Designing a minibinder against PqqD

The target is coenzyme PQQ synthesis protein D (PqqD) from Novosphingobium, and the binder is a 93-residue miniprotein.

Target sequence: MGKLVQRAWGMLGSAQENSTLLLNVQAGRYHELNEVASRIWELLAQPIDEDDIVATLEAEYDVPAADCRDQVIAFLRELRERGMLEVV

Starting binder: QKKKFDLNNSEDDDGNRPIVEIEDKDDGNSEKFTRSFNKIVSSYIEKAKKSSSEEAKEELRLLFEYFKKHISPKMSSSSRRILFKKFIKALNQ

Structure prediction before any mutation:
């Protein structure tokens, strides 16, 4: 089974028209996500694996499959490094 | 028609980074910082009002603790009182 990921505890967000405002309560930091990152953040509201994130974005966006997976992996790694993602 | 995919975190692409940090350096009254915080507060008050779930209330309590610790000390007395009252009202019903 692939591992499931979700938003880390203490991440509060507000969806905007084409972005998401995030507050990391534990770190005291504010972030803004672009449109695609906001869509991934929506998917992370409940446990989901990487393959399901990629499949969803491939269906919704005009992107080559290899590029989609590579960029999703990199983005999820960045979220984890910032303490914004947890493994379930 | 499918949307344009932009998740590249390259420094060559100044305007489209997937995640950027909004800084509040020395002044919690900066227009962008204040606007961002108020949007988050309003969103969670609405969520707690509509759902009435313990989860939604706990998120609002988290935000209230953050406000008290990090935002409130930087605000004017009148602004602090207004937002404090808004939180209390929302948390009680």
């Amino acid at each position: 089974m692939g591992k499931l990921v979700q938003r880390a505890w203490g991440m509060l967000g507000s969806a905007q028209e084409n972005s998401t405002l995030l507050l990391n309560v534990q770190a005291g930091r504010y972030h803004e996500l672009n449109e695609v990152a906001s869509r991934i953040w929506e998917l992370l509201a409940q446990p989901i694996d990487e393959d399901d994130i990629v499949a969803t974005l491939e269906a919704e966006y005009d992107v080559p499959a290899a590029d989609c997976r590579d960029q999703v992996i990199a983005f999820l790694r960045e979220l984890r490094e910032r303490g914004m993602l947890e493994v379930v | 028609q499918k949307k344009k995919f932009d998740l590249n975190n390259s420094e060559d692409d100044d305007g489209n980074r997937p995640i950027v940090e909004i800084e509040d350096k020395d002044d919690g009254n900066s227009e962008k910082f204040t606007r961002s915080f108020n949007k988050i507060v309003s969103s969670y008050i609405e969520k707690a009002k509509k759902s009435s779930s313990e989860e939604a209330k706990e998120e609002l309590r988290l935000l209230f603790e953050y406000f008290k610790k990090h935002i409130s000390p930087k605000m004017s007395s009148s602004s602090r009182r207004i937002l404090f009252k808004k939180f209390i009202k929302a948390l009680n019903q």

The site spans target strands bearing L12, S14 and Y30, and helices bearing V36, F75 and E78. All structures and binding outcomes here are computed predictions rather than measurements. Each design is built on, and compared with, the reference, meaning the best design so far. Substitutions are always in the binder.

Problem: What is the expected effect of E21L+K39T+L63Y+I71L on binding?

Solution: It is expected to diminish binding, so the starting binder remains the reference. Leucine cannot keep binder E21's salt bridge to target R29, which may contribute, but the design cannot be placed reliably and the cause stays open.

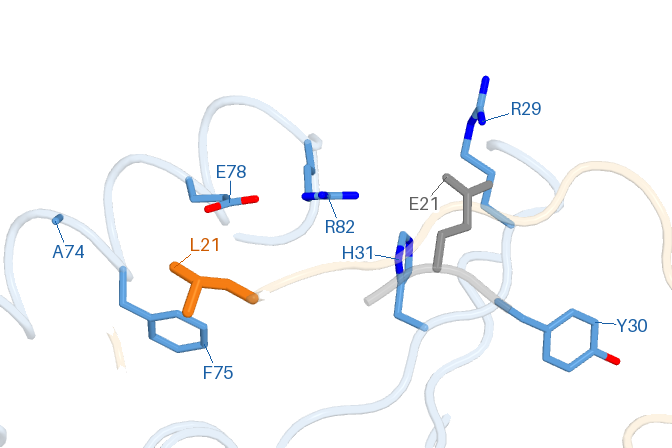
E21L overlaid on the reference pose near target R29 and H31, with the old side chain gray, the new one orange and target residues blue. Here and below, any dashes link polar atoms that lie close in one sampled model; a bond that most other predictions lack is treated as absent in the text.

Problem: Is D6K+N38S+I71M+I82K going to bind the target worse?

Solution: No, about equally in the prediction, and the reference stands. Binder position 6 hydrogen-bonds to target N34 through its backbone, which lysine preserves. The other positions have little or no target contact before or after.

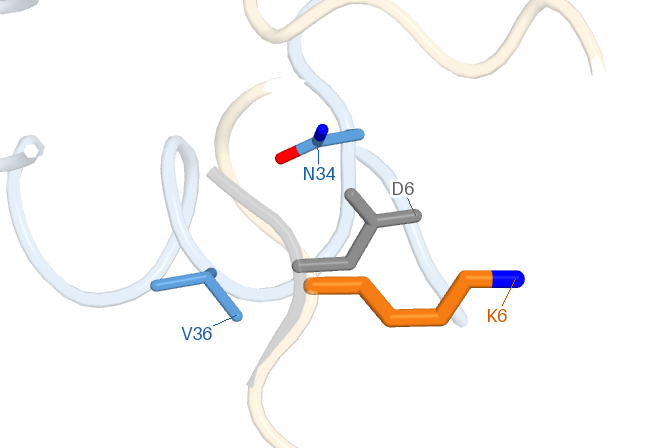
D6K beside target N34 and V36.

Problem: Does the binder bind better with N8Y?

Solution: No, predicted binding is about the same, so the reference stays. Tyrosine keeps the backbone bond to target Q71 and adds packing and hydrogen bonds with A74, F75 and E78. Binder N9 and I19 lose their contacts with target E78, perhaps offsetting that gain.

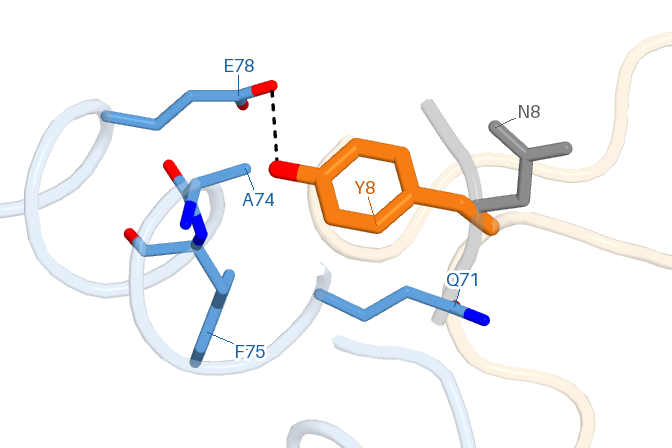
N8Y among target Q71, A74, F75 and E78.

Problem: Is K3R+I22L+S43Q+Y44L a gain or a loss for binding?

Solution: Seemingly a wash as modelled, and it is set aside. Arginine preserves the salt bridge to target E35. Binder L44 gives up most of tyrosine's contact with target L12 and G13, but binder I40 now reaches both, possibly compensating.

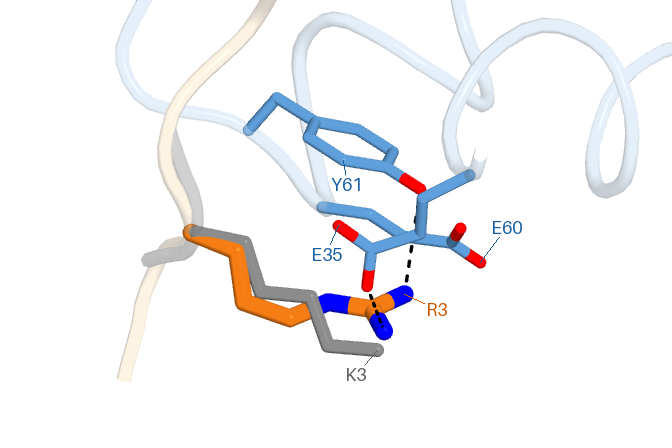
K3R with target E35, E60 and Y61.

Problem: What is the expected affinity change for D6Y+N8Y+A48Y+L62M?

Solution: A predicted increase, making this the reference. Binder L62 met only target W9, whereas the longer, flexible methionine also reaches G10, L12 and V25. Binder Y8 again lies against the target helix, Y6 keeps its backbone bond, and Y48 makes no lasting contact. Since N8Y alone was neutral, the others probably contribute, though none is isolated.

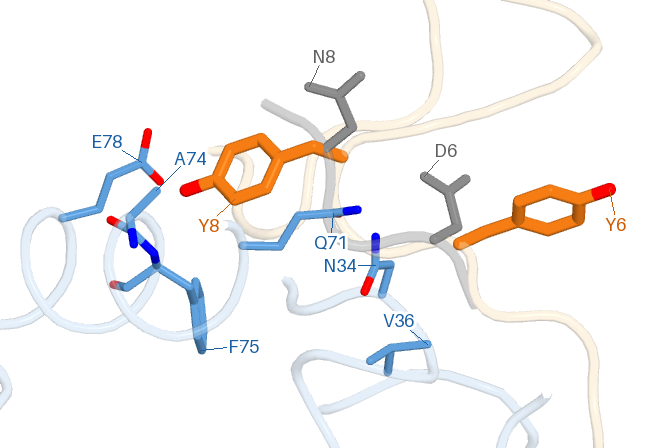
N8Y and D6Y with target N34, Q71, F75 and E78.

Problem: Is Y8F+N9D+F37Y+K39Y a gain-of-affinity combination?

Solution: No, predicted affinity is essentially unchanged, and the reference holds. Without the hydroxyl, binder F8 loses its side-chain hydrogen bonds but still rests against target Q71, A74 and F75. Either those bonds matter little or added packing by binder Y37 and Y39 compensates.

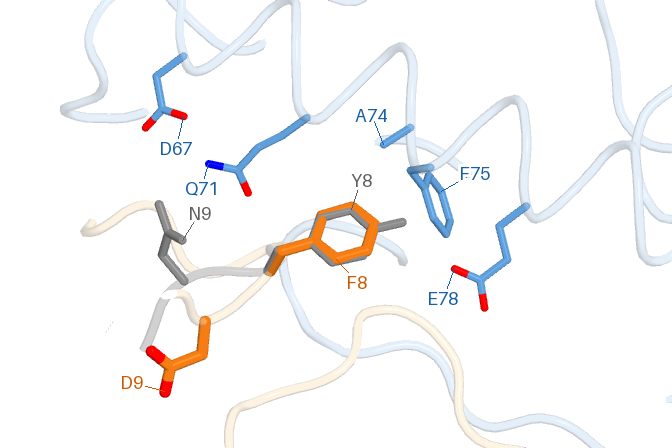
Y8F and N9D near target D67, Q71, F75 and E78.

Problem: How is L7A+K32R expected to affect binding?

Solution: It is expected to diminish binding and is dropped. Binder L7 fills a hydrophobic patch formed by target V36, A37, I40 and F75, which alanine is too short to reach. That loss seems to outweigh binder R32's new salt bridge to target E32.

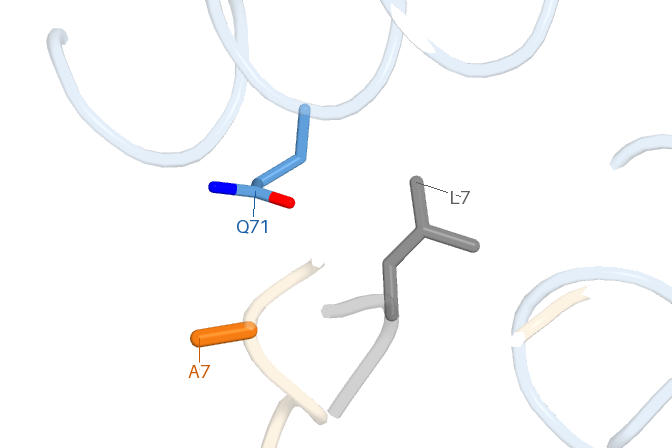
L7A near target Q71, with the old binder overlaid on the new pose.

Problem: Is the N9K variant going to bind worse?

Solution: No, it is predicted to bind about equally, leaving the reference in place. Asparagine and lysine both only graze target Q71, so this position seems peripheral.

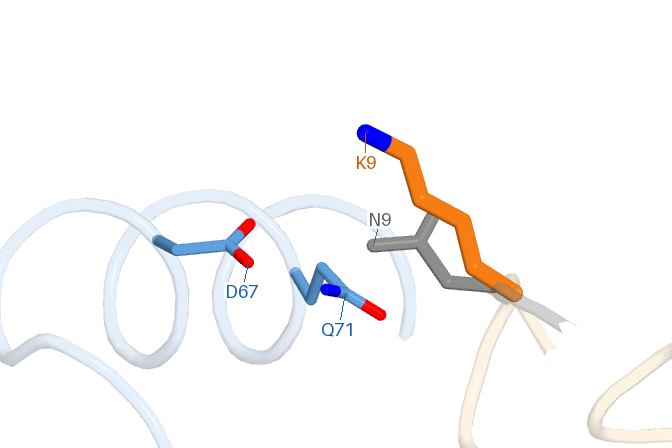
N9K beside target D67 and Q71.

Problem: Does the binder bind better with Y66H+I71M?

Solution: Yes, it is predicted to bind better and becomes the reference. Histidine gives up tyrosine's contact with target V25, keeps L23, G28 and Y30, and adds a hydrogen bond to Y30. Binder M71 only brushes that residue. The new bond is a plausible cause, although H66 is not tested alone.

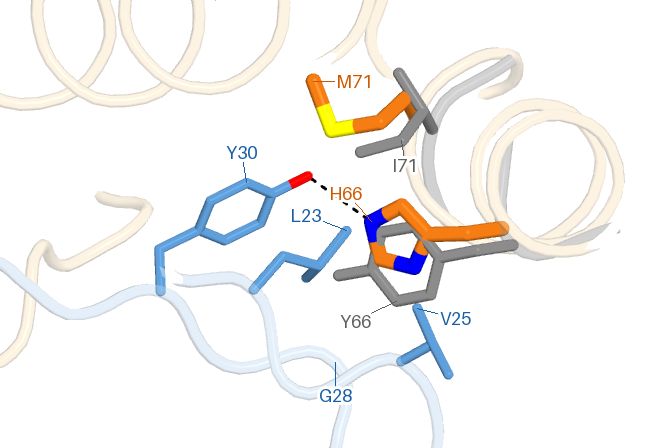
Y66H and I71M with target L23, V25, G28 and Y30.

Problem: Would you call K2Y+K4R+Y8M+I19T a gain or a loss?

Solution: A large predicted loss, so it is discarded. The binder shifts, and its positions 2 and 8 disengage. Binder I19 had nestled among target H31, L33, F75, R82 and M84, while the smaller, polar threonine makes only a backbone bond to N34. Losing several anchors together may explain the movement.

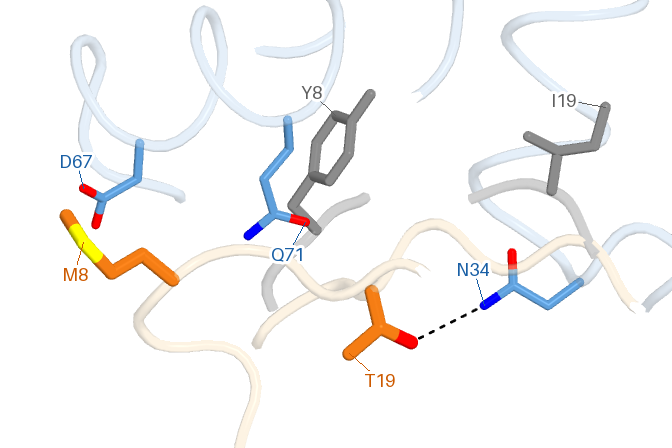
I19T and Y8M near target N34, D67 and Q71, with the old binder overlaid on the new pose.

Problem: What affinity change is expected for K3M+P18E+S43L+L63P?

Solution: A large predicted decrease, and the reference stays. No dependable pose emerges, so explanations are tentative. Proline may disrupt the binder helix facing target L12, and methionine cannot keep binder K3's salt bridge to target E35.

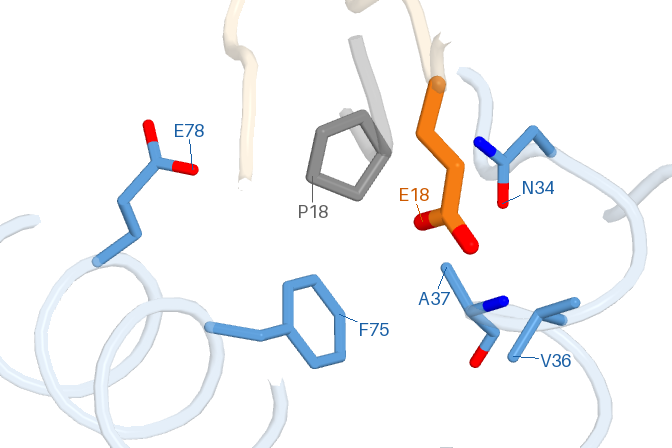
P18E overlaid on the reference pose near target N34, F75 and E78.

Problem: Is I19Y a gain-of-affinity substitution?

Solution: No, it reduces predicted affinity and is not kept. Tyrosine gains a hydrogen bond to target R82 but loses isoleucine's contacts with H31 and M84. This largely hydrophobic pocket appears to suit a compact, branched side chain better than a long aromatic one.

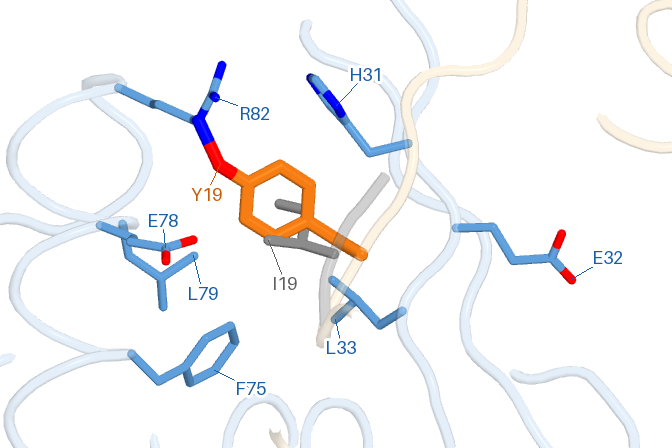
I19Y among target H31, L33, F75 and R82.

Problem: What effect is S43E expected to have on binding?

Solution: It is expected to enhance binding, and this design becomes the reference. Serine hardly reaches target G13 and S14. The longer glutamate lies against S14 and hydrogen-bonds to it, which probably accounts for the gain.

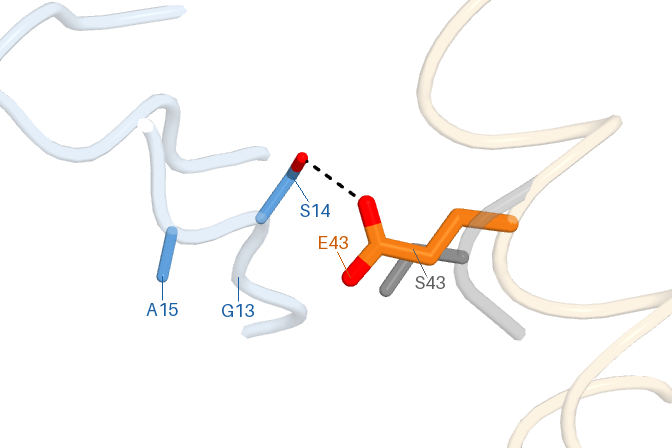
S43E beside target G13, S14 and A15.

Problem: Is K3Y+F5V+I19E+F37W going to bind worse?

Solution: Yes, far worse by prediction, so it is dropped. Binder F5 sat among target V36, L57, Y61, V63, C68 and Q71, and valine retains only Q71. Binder E19 leaves the pocket isoleucine occupied, where burying a charge would likely be costly, and the binder repositions.

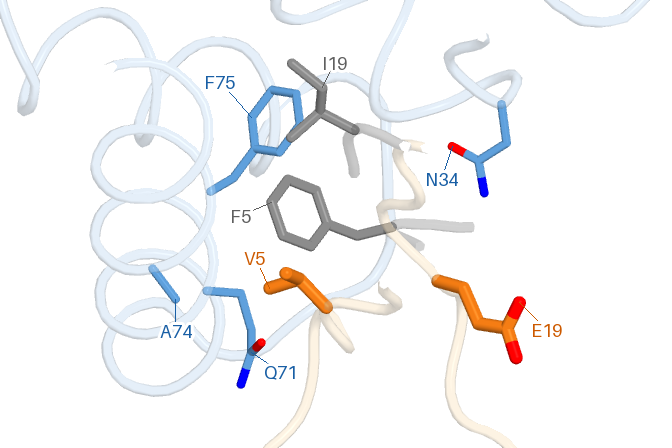
F5V and I19E near target N34, Q71 and F75, with the old binder overlaid on the new pose.

Problem: Does the binder bind better with I40F+E43S+E59Q+L63Y?

Solution: No, predicted binding is far worse, and the reference stands. Serine undoes the hydrogen bond to target S14, and binder position 59 loses target L12. The bulkier binder F40 and Y63 find new contacts but may displace neighbors, since binder H66 loses its bond to target Y30.

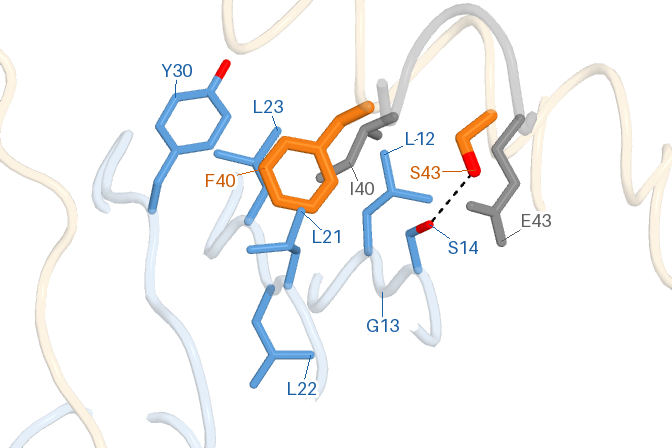
I40F and E43S with target S14, L21, L22 and Y30.

Problem: Is R17K a gain or a loss for binding?

Solution: Seemingly a large loss as modelled, so arginine stays. Lysine keeps the backbone bond to target N34 but loses the salt bridge to E78. The charge is the same, suggesting that arginine's reach and broad guanidinium group matter.

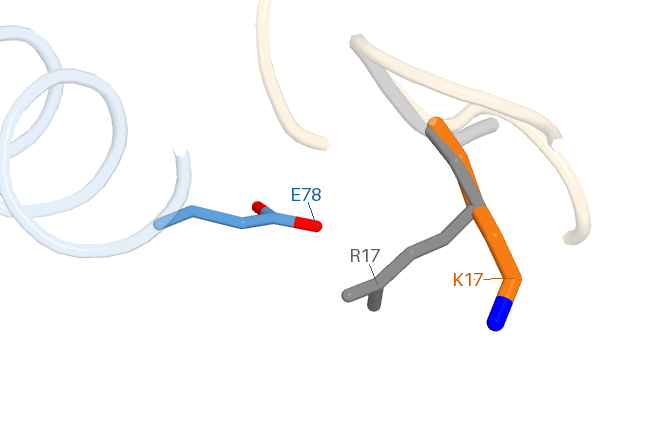
R17K beside target E78.

The best design overall carries D6Y+N8Y+S43E+A48Y+L62M+Y66H+I71M and is predicted to bind far better than the start, with a confidently modelled interface.

Final binder: QKKKFYLYNSEDDDGNRPIVEIEDKDDGNSEKFTRSFNKIVSEYIEKYKKSSSEEAKEELRMLFEHFKKHMSPKMSSSSRRILFKKFIKALNQ

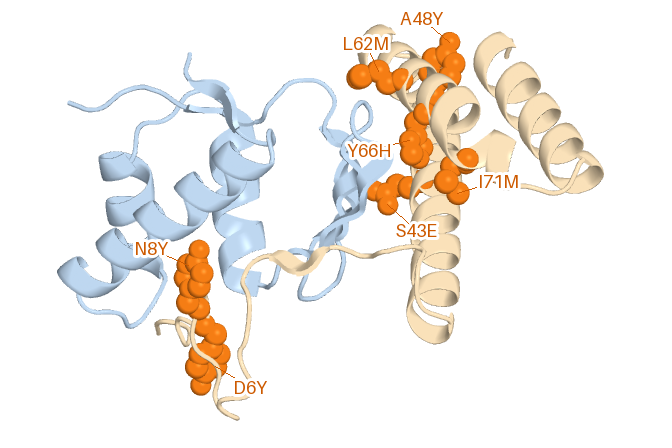
The final complex, with the target pale blue, the binder pale orange and side chains that differ from the start as orange spheres.

On the target's helical side, the predictions favor hydrophobic binder anchors: aromatic F5, leucine at 7 and compact, branched I19. They also favor arginine at 17 to pair with target E78. Along the target's strands, they favor glutamate at binder position 43 for target S14 and, less certainly because they arrive with other substitutions, methionine at 62 near target W9 and histidine at 66 for target Y30. Binder positions 6 and 9 tolerate varied side chains.

The predictions argue against lysine at 17 and tyrosine at 19. Combined substitutions also caution against shrinking 5 or 7, making 19 polar, and putting tyrosine or proline at 63. Extra contacts alone do not ensure better predicted binding, especially when they come at the expense of existing ones.